Nanobody substitutions against a YafQ family toxin

The target is a bacterial YafQ family toxin from a type II toxin-antitoxin system. The nanobody's site lies in the N-terminal part of the sequence shown and is mostly helical, with some strand and loop residues.

Target sequence: MRKPSYTTQFQRDLRLQQRRGKDSDKLKQVLTALINEEPLAERHRDHPLKGNFKNRRECHIEPDWLLIYKLDEDKIIFERTGRHSDLFE

Starting nanobody: QWQLVESGGGLVQAGGSLRLSCTASGFISDDYTMAWYRQTAGNEREWVAFIISSRFTKYAKSVKGRFTISRDNAKNTVYLQMNSLKPEDTAVYYCATYDILNTDGPPETYWGQGTPVTVSS

A model of the two together, with the target as the first chain:
């Protein structure tokens, strides 16, 4: 079981998704699986990020609802969540 | 602070069934994820099942199709129905609760004391 933490930016991102009416149970499902080290279903397209994102991974809660997280030993750090345009623009 | 009390464990023959219960001392809402874990001697606790709200359940591969998690928020109780038990299911079973989207403080998981299950061949 990984030790979770949330960045301040993740907290702001999460509030934005909640204001948009996104289904929080979908996010909880993915977070819970990652914390318990269970493989995500293929539809979540979990994969490493490239470039400057050492140990960062990205997966899809929905097709345009992303989760960015970092694995660091026994810790998991949830860094960002939202639309591709929110996170990369 | 939360207190969780498991019950329903015991000795059962392979192929048998048990129903575990976990009752919380505090109010359970759909914001709390409830889970079952198990532990054999000399090993880490392994995840068995979780339930998020009343709508979403997930199971470890080793128990899928045999175990069913459910919750009754009015009774502050989560259940694990264990069918087609195998000797490999012998473990101490722990109930846990956490609010995974409560990001305002350090994440906390609350654990029960465990209920032993022994499956004889």
């Amino acid at each position: 079981m990984r030790k979770p933490s949330y960045t301040t930016q993740f907290q702001r991102d999460l509030r934005l998704q909640q204001r948009r009416g996104k289904d929080s149970d979908k996010l909880k499902q993915v977070l819970t699986a990652l914390i318990n080290e269970e493989p995500l279903a293929e539809r979540h397209r979990d994969h490493p990020l490239k470039g400057n994102f050492k140990n960062r991974r990205e997966c899809h809660i929905e097709p345009d609802w992303l989760l960015i997280y970092k694995l660091d030993e026994d810790k998991i750090i949830f860094e960002r969540t939202g639309r591709h345009s929110d996170l990369f623009e | 602070q939360w207190q969780l009390v498991e019950s329903g464990g015991g000795l059962v023959q392979a192929g048998g069934s048990l129903r575990l219960s976990c009752t919380a001392s505090g109010f359970i809402s759909d914001d709390y994820t409830m889970a079952w874990y198990r532990q054999t001697a000399g090993n880490e606790r392994e995840w068995v099942a979780f339930i998020i709200s009343s709508r979403f359940t997930k199971y470890a591969k080793s128990v899928k199709g045999r175990f069913t998690i459910s919750r009754d928020n009015a009774k502050n109780t989560v259940y694990l129905q264990m069918n087609s038990l195998k000797p490999e299911d012998t473990a101490v079973y722990y109930c846990a609760t956490y609010d995974i989207l409560n990001t305002d403080g350090p994440p906390e998981t609350y654990w029960g004391q465990g209920t032993p299950v022994t499956v004889s061949s």

Nothing here is measured: all structures and effects on binding are computed predictions. Numbering runs sequentially along each chain and follows no antibody scheme. Each candidate is made from the current lead, which is initially the starting nanobody.

1. Carrying I100V, the binder is predicted to interact with the target far more strongly than the starting design does. In CDR3, Val100 keeps isoleucine's backbone hydrogen bond to target Tyr6 and its contacts with target Lys28, Leu31 and Ile35, while binder Asp31 gains a backbone hydrogen bond to target Lys28. The smaller side chain may let the loops settle more closely. This candidate becomes the current lead.

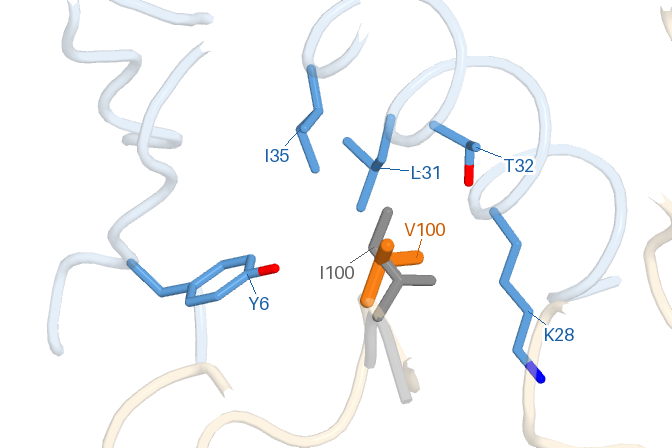
I100V beside target Tyr6, Lys28, Leu31, Thr32 and Ile35, with the old side chain gray, the new one orange and target residues blue. The close-ups each come from a single predicted structure, whose polar contacts are dashed; the discussion ignores those that don't recur across predictions.

2. The D31W+F56S variant is modelled as a far worse binder than the current lead. In the lead, CDR1 Asp31 forms a salt bridge with target Lys28, and CDR2 Phe56 lies against target Asp25, Lys26 and Gln29. The variant cannot be placed reliably. Lost aromatic surface or tryptophan's bulk could be responsible.

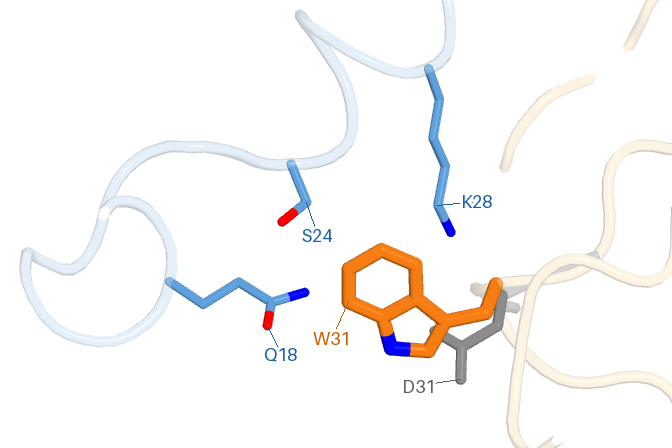
D31W laid onto the earlier design's pose, near target Gln18, Ser24 and Lys28.

3. With T103F, the binder's predicted hold on the target is essentially unchanged. CDR3 Thr103 touches target Tyr6 and Gln11, with a backbone hydrogen bond to the latter. Phenylalanine also reaches target Phe10 and Leu14 but loses that bond. Binder Asp99 gains a salt bridge to target Lys28, while binder Leu101 leaves target Leu27. Gains and losses may cancel, and Thr103 stays.

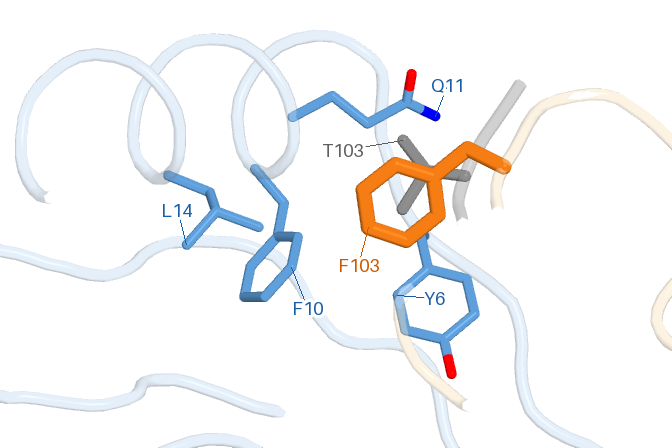
T103F with target Tyr6, Phe10, Gln11 and Leu14.

4. Carrying F50R+I52L, the binder forms a weaker computed interaction than the current lead. In CDR2, Arg50 still meets target Thr32 and adds a salt bridge to target Glu38, but Leu52 loses target Gln29. Binder framework residues Tyr37 and Trp47 both lose target Asn36. New salt bridges, here and elsewhere, apparently fail to compensate for the disturbed fit.

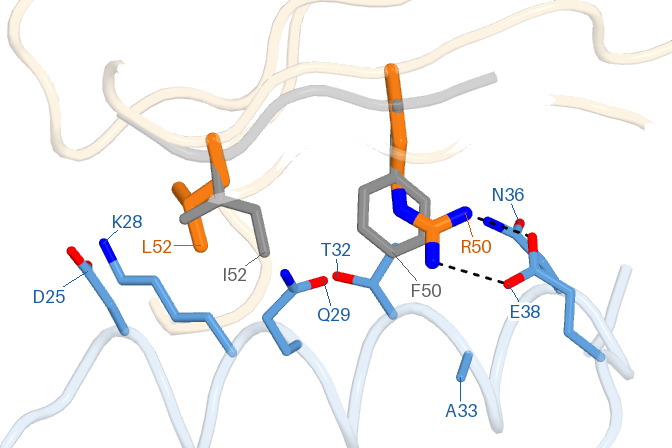
F50R+I52L with target Asp25, Gln29, Thr32, Asn36 and Glu38.

5. The L101R+P107V variant looks, in prediction, like a far worse binder than the current lead. In the lead's CDR3, Leu101 nestles against target Leu14, Leu27 and Lys28, and Pro107 meets target Pro4. No dependable binding geometry emerges for the variant. A positive charge among leucines and beside a lysine is a plausible cause, though the pair does not isolate it.

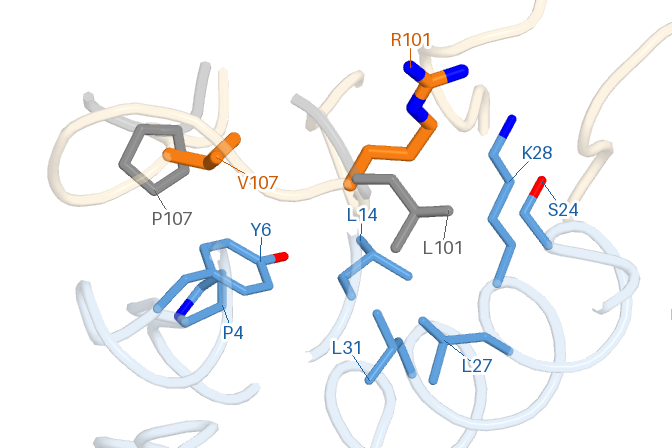
L101R+P107V with target Pro4, Tyr6, Leu14, Leu27 and Lys28.

6. With D30L, the modelled hold on the target stays about the same. This CDR1 position only grazes target Lys28, whether as aspartate or leucine, which probably explains its indifference to the change. The substitution is not carried forward.

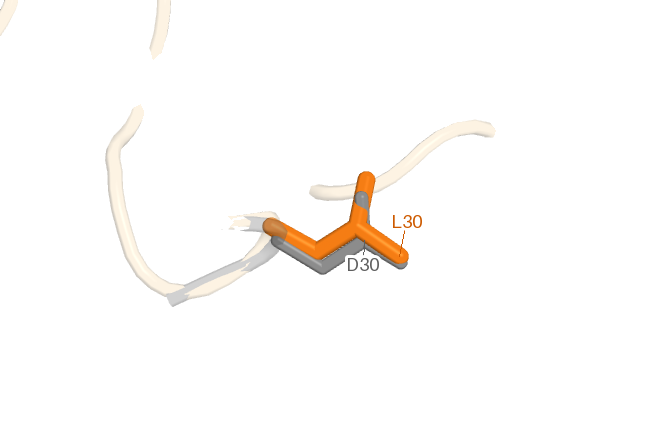
D30L, with no target residue close enough to be drawn.

7. Carrying I52F+S53I, the binder is expected to interact far more weakly than the current lead. In the lead's CDR2, Ile52 rests against target Asp25, Lys28 and Gln29, and Ser53 hydrogen-bonds to that aspartate. The variant's placement is uncertain. Isoleucine lacks serine's hydroxyl and phenylalanine may crowd the helix, so either could contribute.

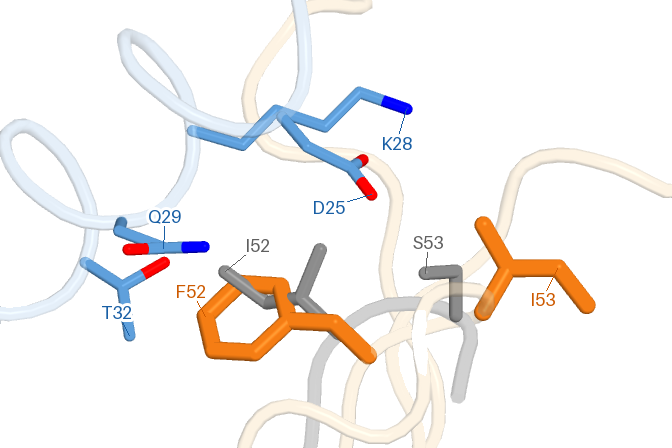
I52F+S53I with target Asp25, Lys28, Gln29 and Thr32.

8. The I52V+K58N variant is predicted to be a better binder than the current lead. Val52 keeps isoleucine's partners. Also in CDR2, Lys58 touches target Glu38 and hydrogen-bonds to the backbone of target Pro39, whereas Asn58 hydrogen-bonds to target Gln29 and Glu38. Binder Phe50 and Arg55 gain packing against target Ala33 and Asp25, respectively. Shorter side chains may seat CDR2 more snugly, though neither earns the credit alone. Both enter the current lead.

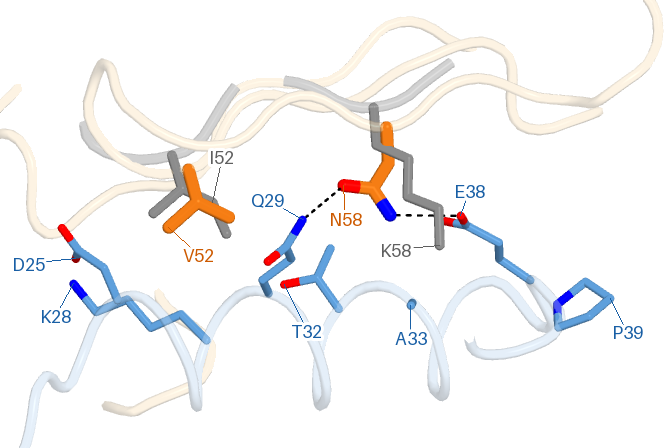
I52V+K58N with target Asp25, Lys28, Gln29, Glu38 and Pro39.

9. With F50Y+F56V, the predicted hold on the target loosens sharply. Binder Tyr50 gains a hydrogen bond to the backbone of target Gln29 but loses target Ala33, and Val56 no longer reaches target Lys26. Binder Arg55 and Asn58 also shed contacts, suggesting a poorer fit across CDR2.

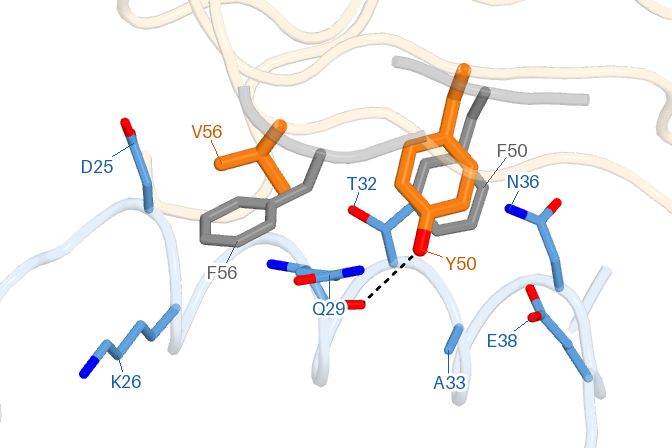
F50Y+F56V with target Asp25, Lys26, Gln29, Thr32 and Ala33.

10. Carrying D31E+F56Y, the binder forms a weaker modelled interaction than the current lead. Binder Glu31 keeps the backbone hydrogen bond to target Lys28 but not the salt bridge. Tyr56 retains phenylalanine's contacts and adds a hydrogen bond to target Asp23, while binder Arg55 loses its packing against target Asp25. Which substitution costs more is unresolved.

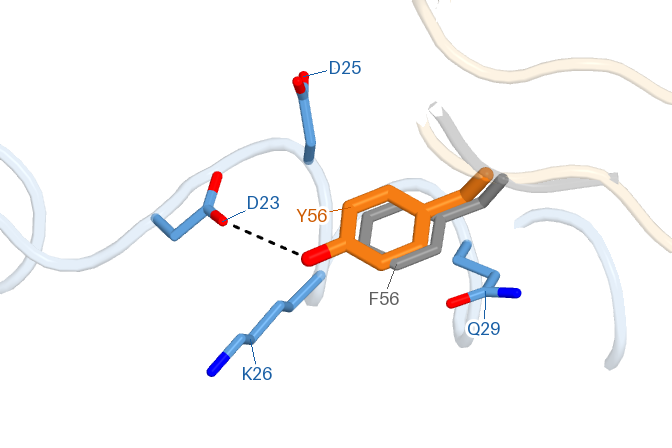
F56Y with target Asp23, Asp25, Lys26 and Gln29.

11. The D31Q variant is computed to bind neither better nor worse than the current lead. Glutamine also keeps the backbone hydrogen bond to target Lys28 and gives up the salt bridge. That bridge therefore seems dispensable, and its loss is unlikely to explain the previous candidate. Binder Asp31 stays.

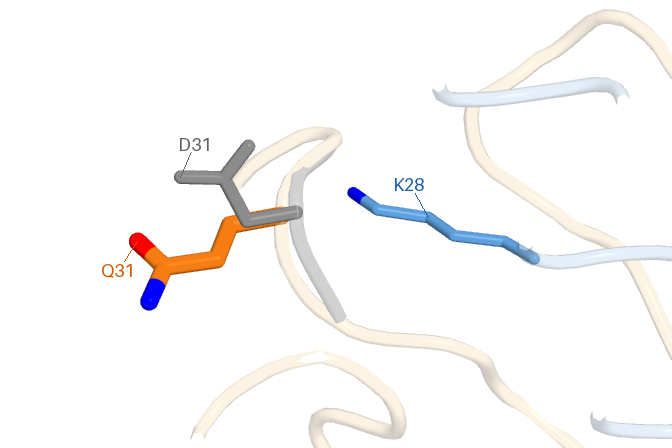
D31Q with target Lys28.

12. With Y98N, the expected hold on the target loosens. CDR3 Tyr98 lies against target Thr32 and hydrogen-bonds to target Asn36. Asparagine, probably too short to span the gap, makes no lasting contact. A new contact between binder Pro107 and target Tyr6 does not make up the difference.

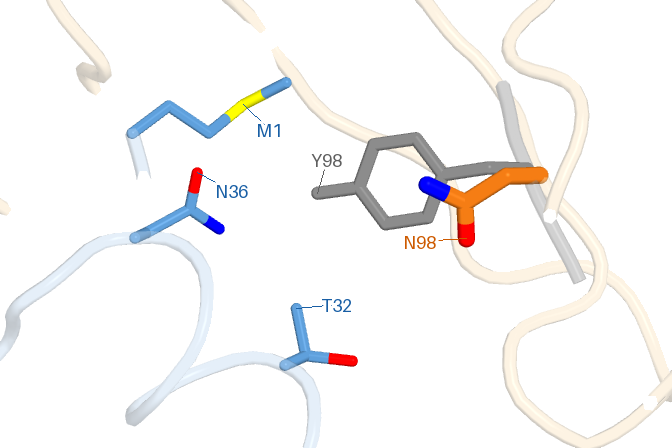
Y98N with target Met1, Thr32 and Asn36.

13. Carrying F56K, the binder has a far weaker predicted interaction than the current lead. The ring that covers target Asp25, Lys26 and Gln29 is gone, and no reliable arrangement of the complex is found. A flexible, charged chain presumably replaces that flat surface poorly, and target Lys26 may repel it.

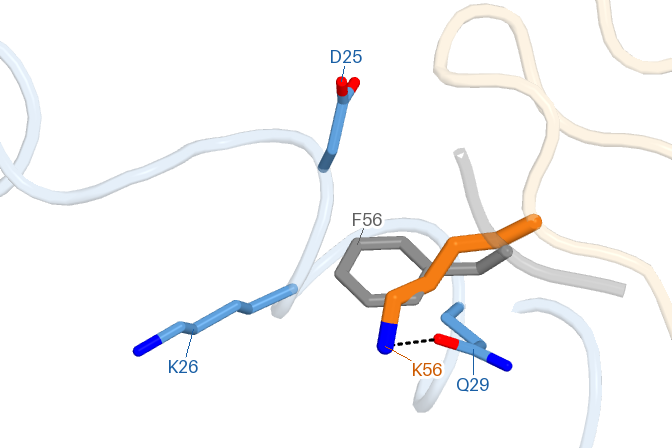
F56K with target Asp25, Lys26 and Gln29.

14. The L101S variant is modelled as a far worse binder than the current lead. Its position on the target is unresolved, but small, polar serine is unlikely to fill leucine's place against target Leu14, Leu27 and Lys28. A need for hydrophobic bulk here would also fit the earlier candidate containing L101R.

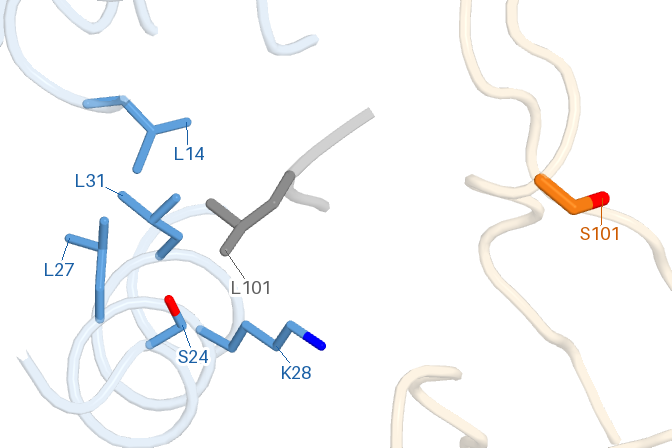
L101S laid onto the earlier design's pose, with target Leu14, Ser24, Leu27, Lys28 and Leu31.

15. With D99E, the computed hold on the target loosens. CDR3 Asp99 only brushes target Lys28, and glutamate finds no steady partner. Binder Asp31 loses its backbone hydrogen bond to that lysine, and binder Asn58 loses target Glu38. The effect seems indirect, perhaps acting through the shape of CDR3.

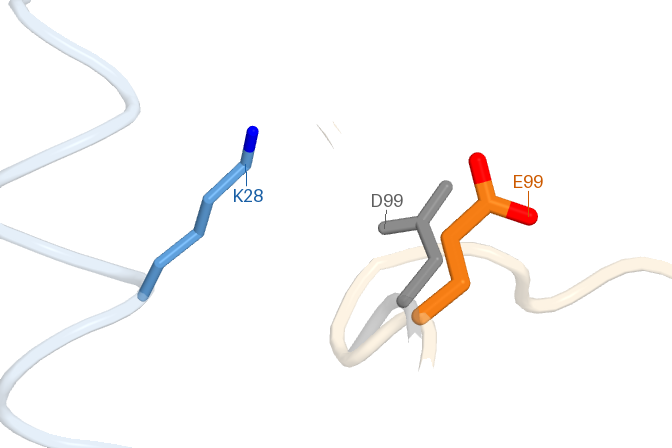
D99E with target Lys28.

16. Carrying P107L+T109V, the binder is predicted to interact more strongly than the current lead. In CDR3, Leu107 meets target Pro4 as proline does, and Val109, like threonine, scarcely reaches target Met1. Binder Tyr37 loses its contact with that methionine. These contacts do not explain the gain. Both substitutions are kept.

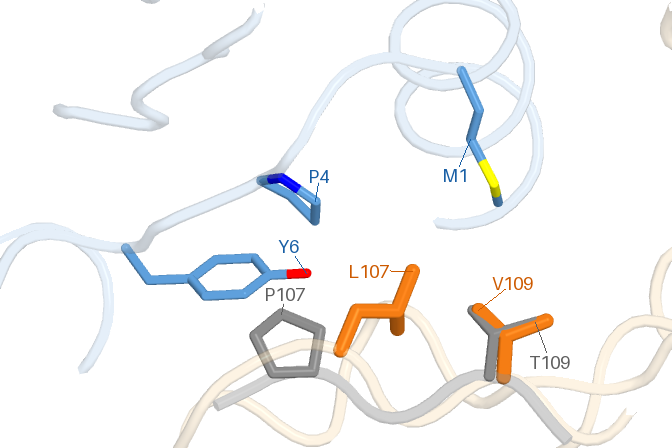
P107L+T109V with target Met1, Pro4 and Tyr6.

The best design overall carries I52V+K58N+I100V+P107L+T109V. It is predicted to bind far better than the starting nanobody, with a confidently modelled interface.

Final nanobody: QWQLVESGGGLVQAGGSLRLSCTASGFISDDYTMAWYRQTAGNEREWVAFIVSSRFTNYAKSVKGRFTISRDNAKNTVYLQMNSLKPEDTAVYYCATYDVLNTDGPLEVYWGQGTPVTVSS

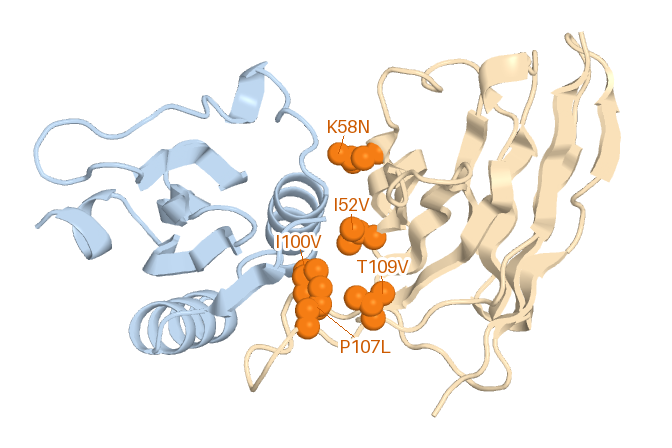
The final complex, with the target pale blue, the binder pale orange and side chains that differ from the start as orange spheres.

Against this target, the predictions favor a CDR3 with well-sized hydrophobic side chains: valine over isoleucine at 100, against target Leu31 and Ile35, and leucine at 101, against target Leu14 and Leu27. They also favor tyrosine at 98, reaching target Thr32 and Asn36, aspartate over glutamate at 99, and binder Leu107 and Val109 as a pair.

In CDR2, they favor phenylalanine at 56, over target Asp25, Lys26 and Gln29. Paired substitutions give less direct support for binder Phe50, a compact Val52, Ser53 bonding to target Asp25, and Asn58 bonding to target Gln29 and Glu38. The binder tolerates D30L, D31Q and T103F without predicted benefit. The changes to avoid are polar or charged replacements at binder positions 56 and 101, a short side chain at 98, probably extra bulk at 52, and new salt bridges or hydrogen bonds that come at the cost of existing packing.